Researcher: The target is a DUF835 domain-containing protein from Asanoa, possibly a single domain of it: MMSLLVHAYVRGPAGEMLFLDGPAGSDLAGPTTARTGIYGAPCVVALGARMLPMLATQDVYAETAAELDALDADCVLLLDNLGYVSASVGRDPDFLTQRLTNIADAINRARSAGGSVVIW

The starting nanobody, numbered sequentially, is: QVQLQESGGGLVQPGGSLRLSCAASGFTFSDNGMYWVRQAPEKGLEWVSTISGDGGSTYYKDSVKGRFTVSRDNAKNTLYLQMNSLKPEDAAQYYCAAFISEDGPFRGYRGQGTQVTVSS

Modeller: All structures and binding effects here come from structure prediction, not from laboratory measurement.

Researcher: In the binder's CDR3, R107 only grazes target D59 and Y61. What does R107W do?

Modeller: It gives a predicted loss. No reliable binding pose emerges, so the contacts cannot explain why.

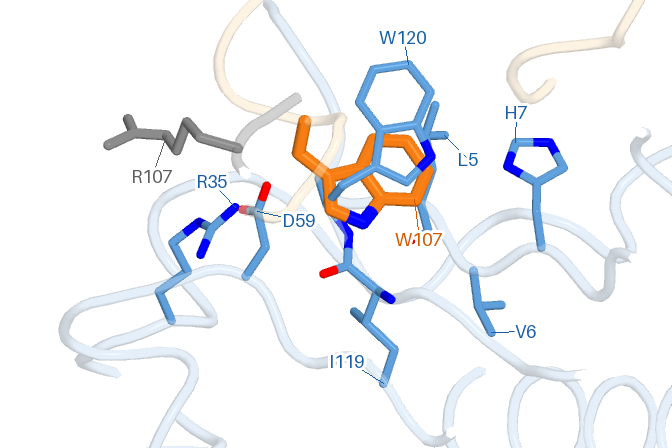
R107W overlaid on the earlier pose, with the old side chain gray, the new one orange and target residues, including D59 and W120, blue. Dashes in these pictures mark polar contacts in a single prediction; the description keeps to bonds found in a majority of the models.

Researcher: What about T50R in CDR2, where threonine rests against target E16 and L18?

Modeller: The modelled interface deteriorates, and the binder's placement becomes uncertain. Arginine may be too long here, despite the nearby acid.

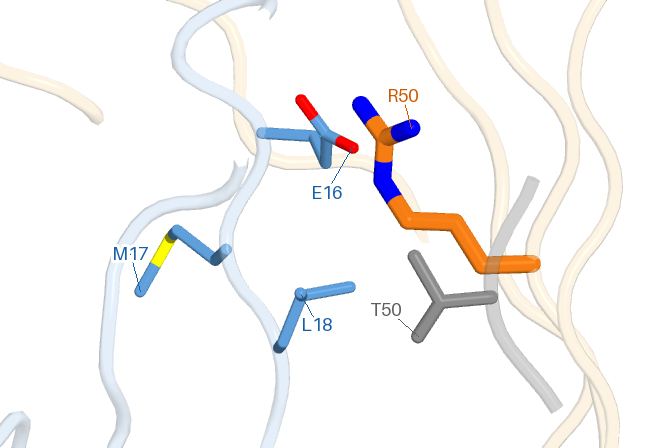
T50R beside target E16, M17 and L18.

Researcher: And R107P, at the position that brushes target D59 and Y61?

Modeller: It is predicted to be neutral, so the starting design remains the current lead. The binder sits differently, with proline against target G90, which says little about proline in the original pose.

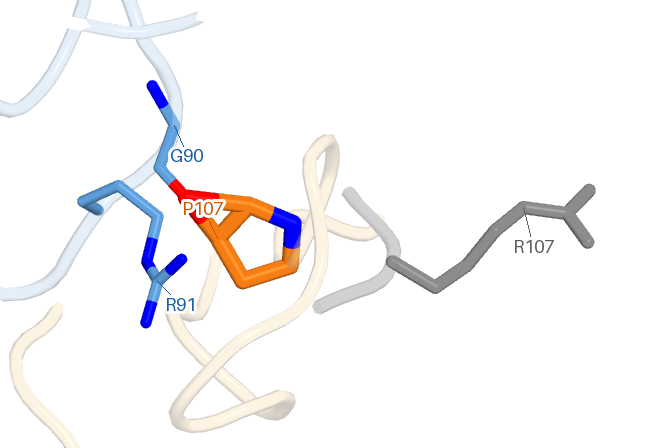
R107P near target G90 and R91, with the old binder overlaid on the new pose.

Researcher: S52 in CDR2 just reaches target E16. How does S52N fare?

Modeller: It is predicted to weaken binding and leaves no dependable pose. There may be little room beyond serine.

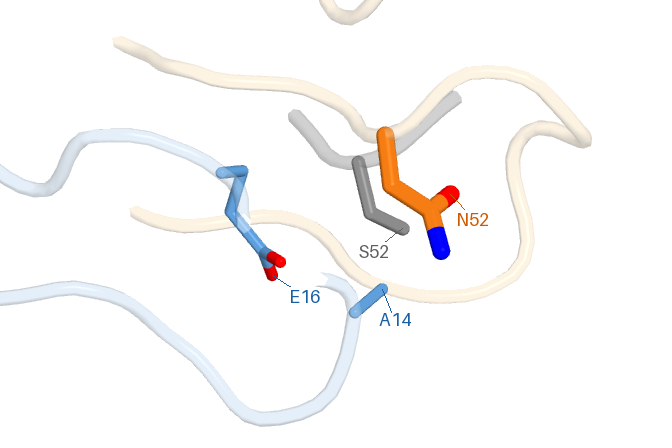
S52N beside target A14 and E16.

Researcher: G108 in CDR3 makes a backbone hydrogen bond to target D59. What happens with G108L?

Modeller: A large predicted loss follows, with no trustworthy placement. That bond may require the close approach or backbone shape that glycine allows.

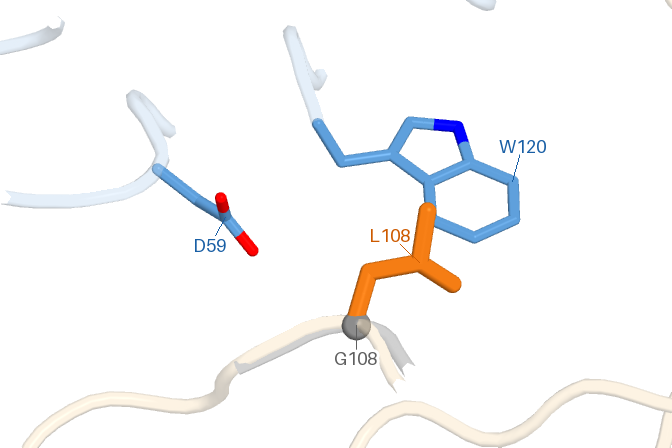
G108L overlaid on the earlier pose, near target D59 and W120.

Researcher: F99 in CDR3 nestles against target M17, F19 and W120. What about F99L?

Modeller: The modelled interaction gets much weaker, and the pose is unresolved. Leucine is still hydrophobic, so this patch probably needs the ring's broad, flat surface.

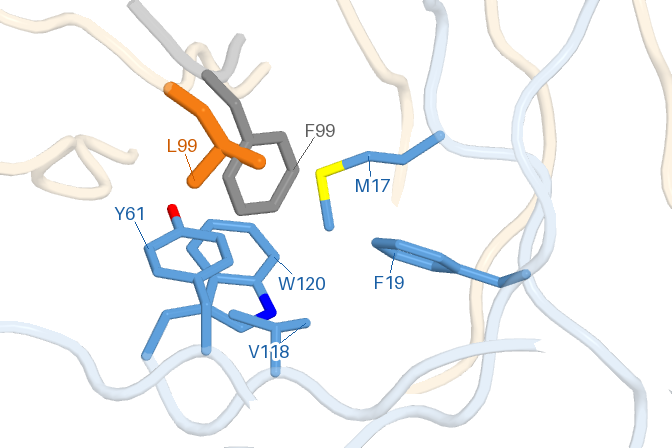
F99L among target M17, F19, Y61 and W120.

Researcher: And Y59V in CDR2, where tyrosine lies against target L18?

Modeller: That swap is predicted to be deleterious. The binder cannot be placed reliably, perhaps because valine is too short to cover the leucine.

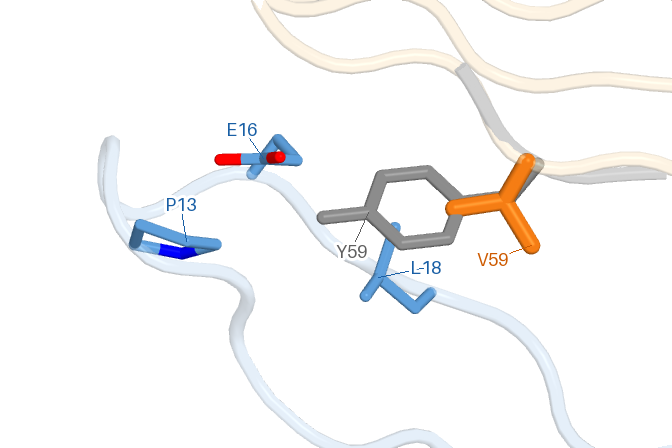
Y59V beside target P13, E16 and L18.

Researcher: G33 in CDR1 has no consistent target contact. What does G33R bring?

Modeller: A large predicted loss, without a credible pose. A long side chain may crowd the interface here.

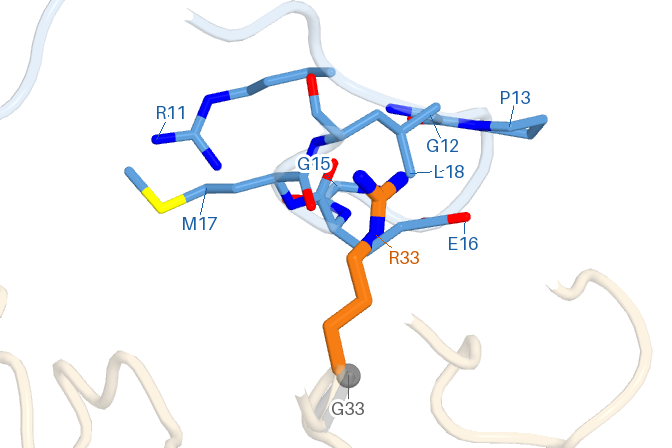
G33R overlaid on the earlier pose, near target E16, M17 and L18.

Researcher: F106 in CDR3 leans on target Y61 and makes a backbone hydrogen bond to it. What about F106R?

Modeller: The modelled interface improves greatly, and this variant becomes the current lead. Arginine still lies against target Y61 and adds a salt bridge to target E63. That pairing plausibly outweighs repulsion from the target's nearby R11.

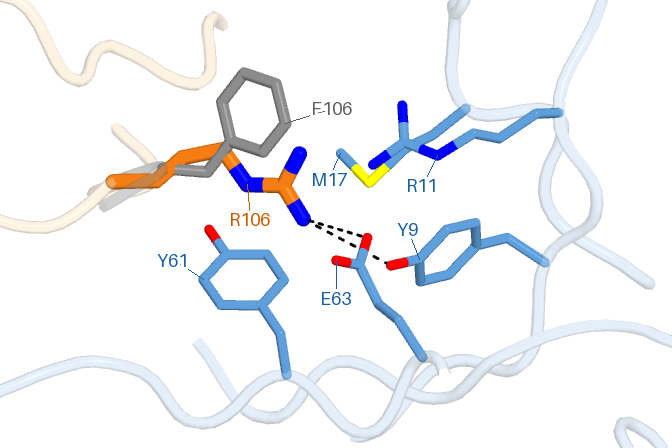
F106R beside target R11, Y61 and E63.

Researcher: Binder Y59 now contacts target P13 and L18, while binder R107 skims target D59 and Y61. How do Y59W and R107W fare together?

Modeller: They are predicted to weaken binding. The pose changes, putting binder W59 against target L82, G83 and P93, with binder W107 grazing target A87. This variant alone cannot separate the two effects.

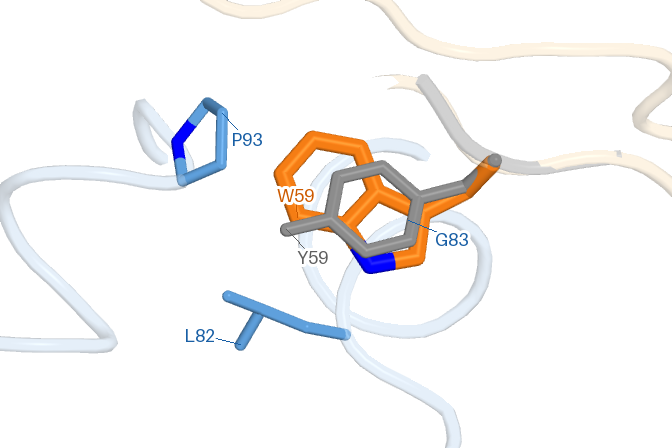
Y59W near target L82, G83 and P93, with the old binder overlaid on the new pose.

Researcher: And R107W alone on the current lead, replacing that same lightly touching arginine?

Modeller: The predicted loss is large, and no reliable pose remains. Tryptophan here fares poorly in both backgrounds, possibly because its rigid bulk disturbs the loop.

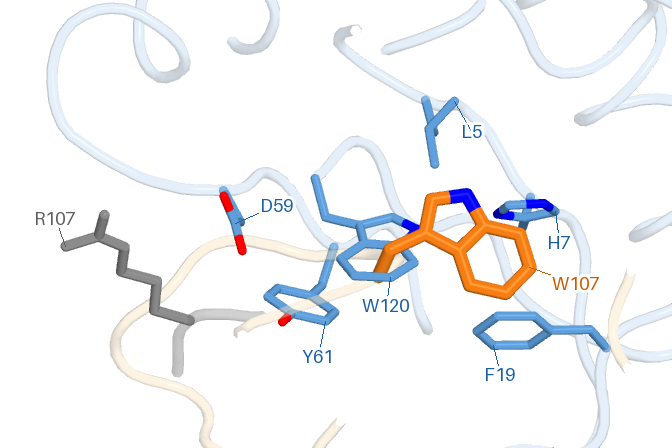
R107W overlaid on the earlier pose, near target D59, Y61 and W120.

Researcher: Binder T50 touches target E16 and L18 and hydrogen-bonds to the backbone of target M17. A97 in CDR3 sits against target W120. What about T50V with A97H?

Modeller: The modelled interface deteriorates sharply, leaving the placement uncertain. Valine lacks threonine's hydrogen-bonding hydroxyl, and histidine may crowd the tryptophan. Either or both could be responsible.

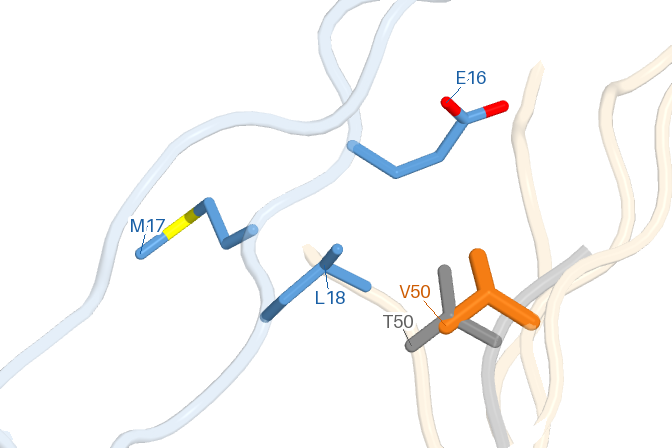
T50V beside target E16, M17 and L18.

Researcher: What about N32Y with Y59W? N32 in CDR1 has no stable contact, and binder Y59 meets target P13 and L18.

Modeller: The pair gives a predicted gain and joins F106R in the current lead. Binder Y32 also lacks a stable contact, while binder W59 covers target P13, E16 and L18. Framework R110 loses a hydrogen bond to the backbone of target W120. The broader ring at position 59 may help, but neither swap is tested alone.

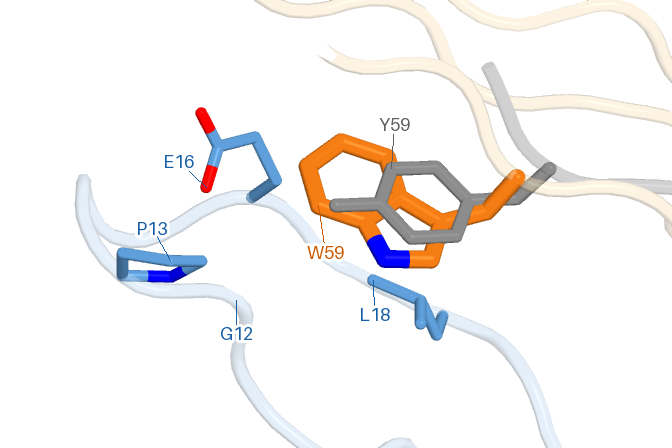
Y59W beside target P13, E16 and L18.

Researcher: Binder G33 still has no regular partner. What does G33A do?

Modeller: It is predicted to strengthen binding and is carried forward. The new methyl group rests against target E16, suggesting a small space that accepts alanine but not arginine.

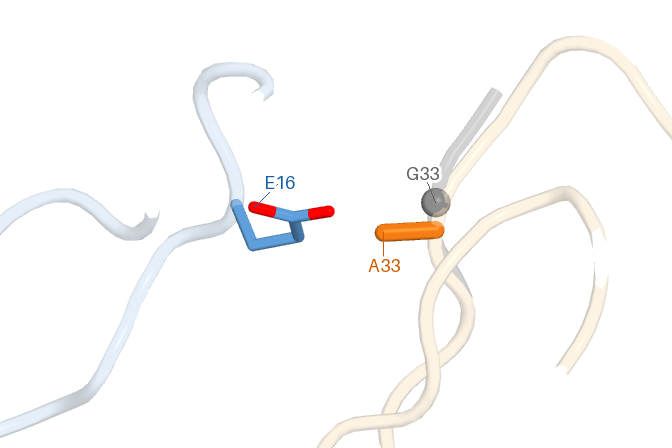
G33A beside target E16.

Researcher: Binder S52 now sits against target E16. How about S52E?

Modeller: The modelled interaction gets much weaker. The new glutamate lies close to target E16, so repulsion is likely. Since uncharged asparagine also fares poorly, size may contribute.

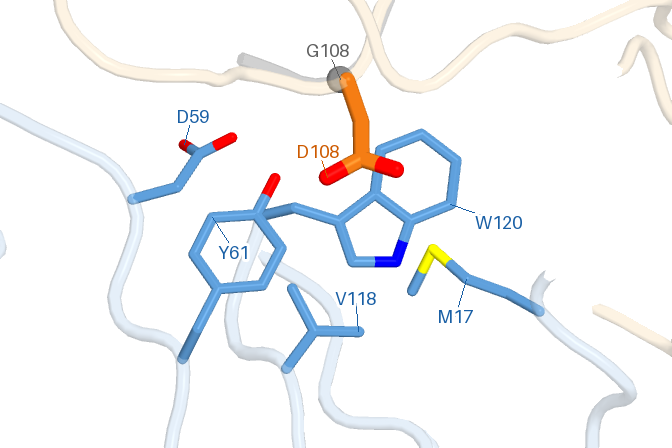
G108D overlaid on the earlier pose, near target D59, Y61 and W120.

Researcher: And G108D, at the binder glycine whose backbone bonds to target D59?

Modeller: It is predicted to be strongly deleterious, with no dependable pose. As with leucine, a side chain may not fit, and this one could also repel target D59.

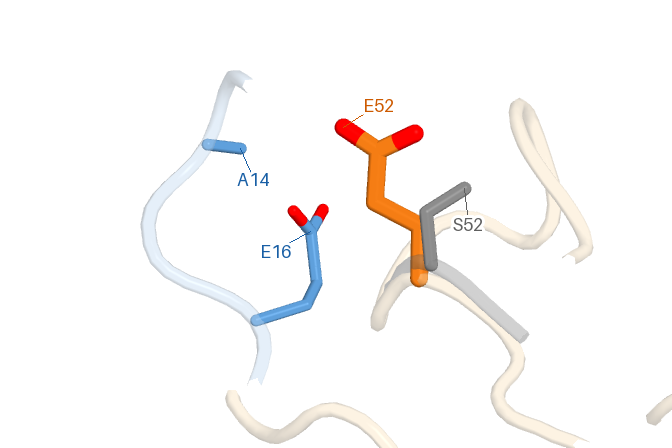
S52E beside target A14 and E16.

Researcher: Binder W59 spans target P13, E16 and L18. What happens with W59I?

Modeller: There is a large predicted loss. Isoleucine still meets target E16 and L18 but misses P13. Binder A33 loses its contact with target E16, and binder T50 its hydrogen bond to target M17. Binder R107 now rests on target D59, while binder R106 comes close to the like-charged target R11. Together with valine, this suggests the position needs a large ring.

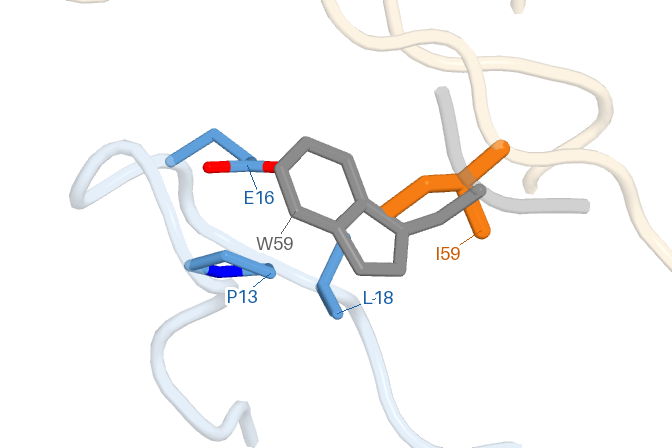
W59I beside target P13, E16 and L18.

Researcher: Which design is best overall?

Modeller: The one carrying N32Y, G33A, Y59W and F106R, with a confidently modelled interface and a large predicted gain over the start: QVQLQESGGGLVQPGGSLRLSCAASGFTFSDYAMYWVRQAPEKGLEWVSTISGDGGSTWYKDSVKGRFTVSRDNAKNTLYLQMNSLKPEDAAQYYCAAFISEDGPRRGYRGQGTQVTVSS

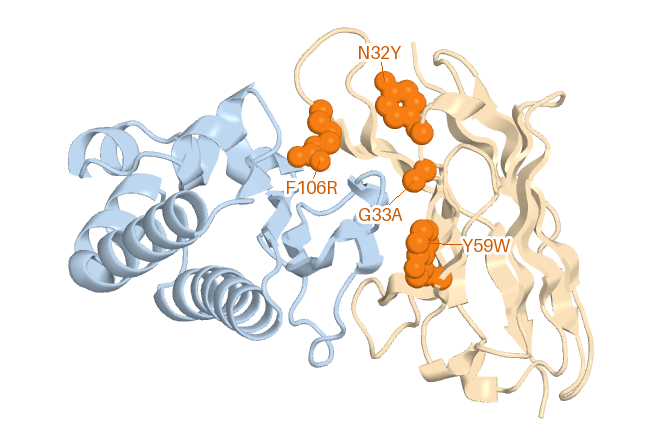
The final complex, with the target pale blue, the binder pale orange and the changed side chains as orange spheres.

Researcher: What does this target want from a binder?

Modeller: The predictions favor aromatic rings on two patches: binder F99 against target M17, F19, Y61 and W120, and binder W59 across target P13, E16 and L18. They also favor binder R106 pairing with target E63, small binder residues A33, T50 and S52 around target E16, and glycine at binder position 108.

Binder Y35, L45, W47 and R110 add contacts, and binder K61 forms a salt bridge with target D21, though no variant probes these. In the binder, the predictions argue against aliphatic replacements at 59 and 99, long or charged side chains at 33, 50 and 52, tryptophan at 107, and giving up G108.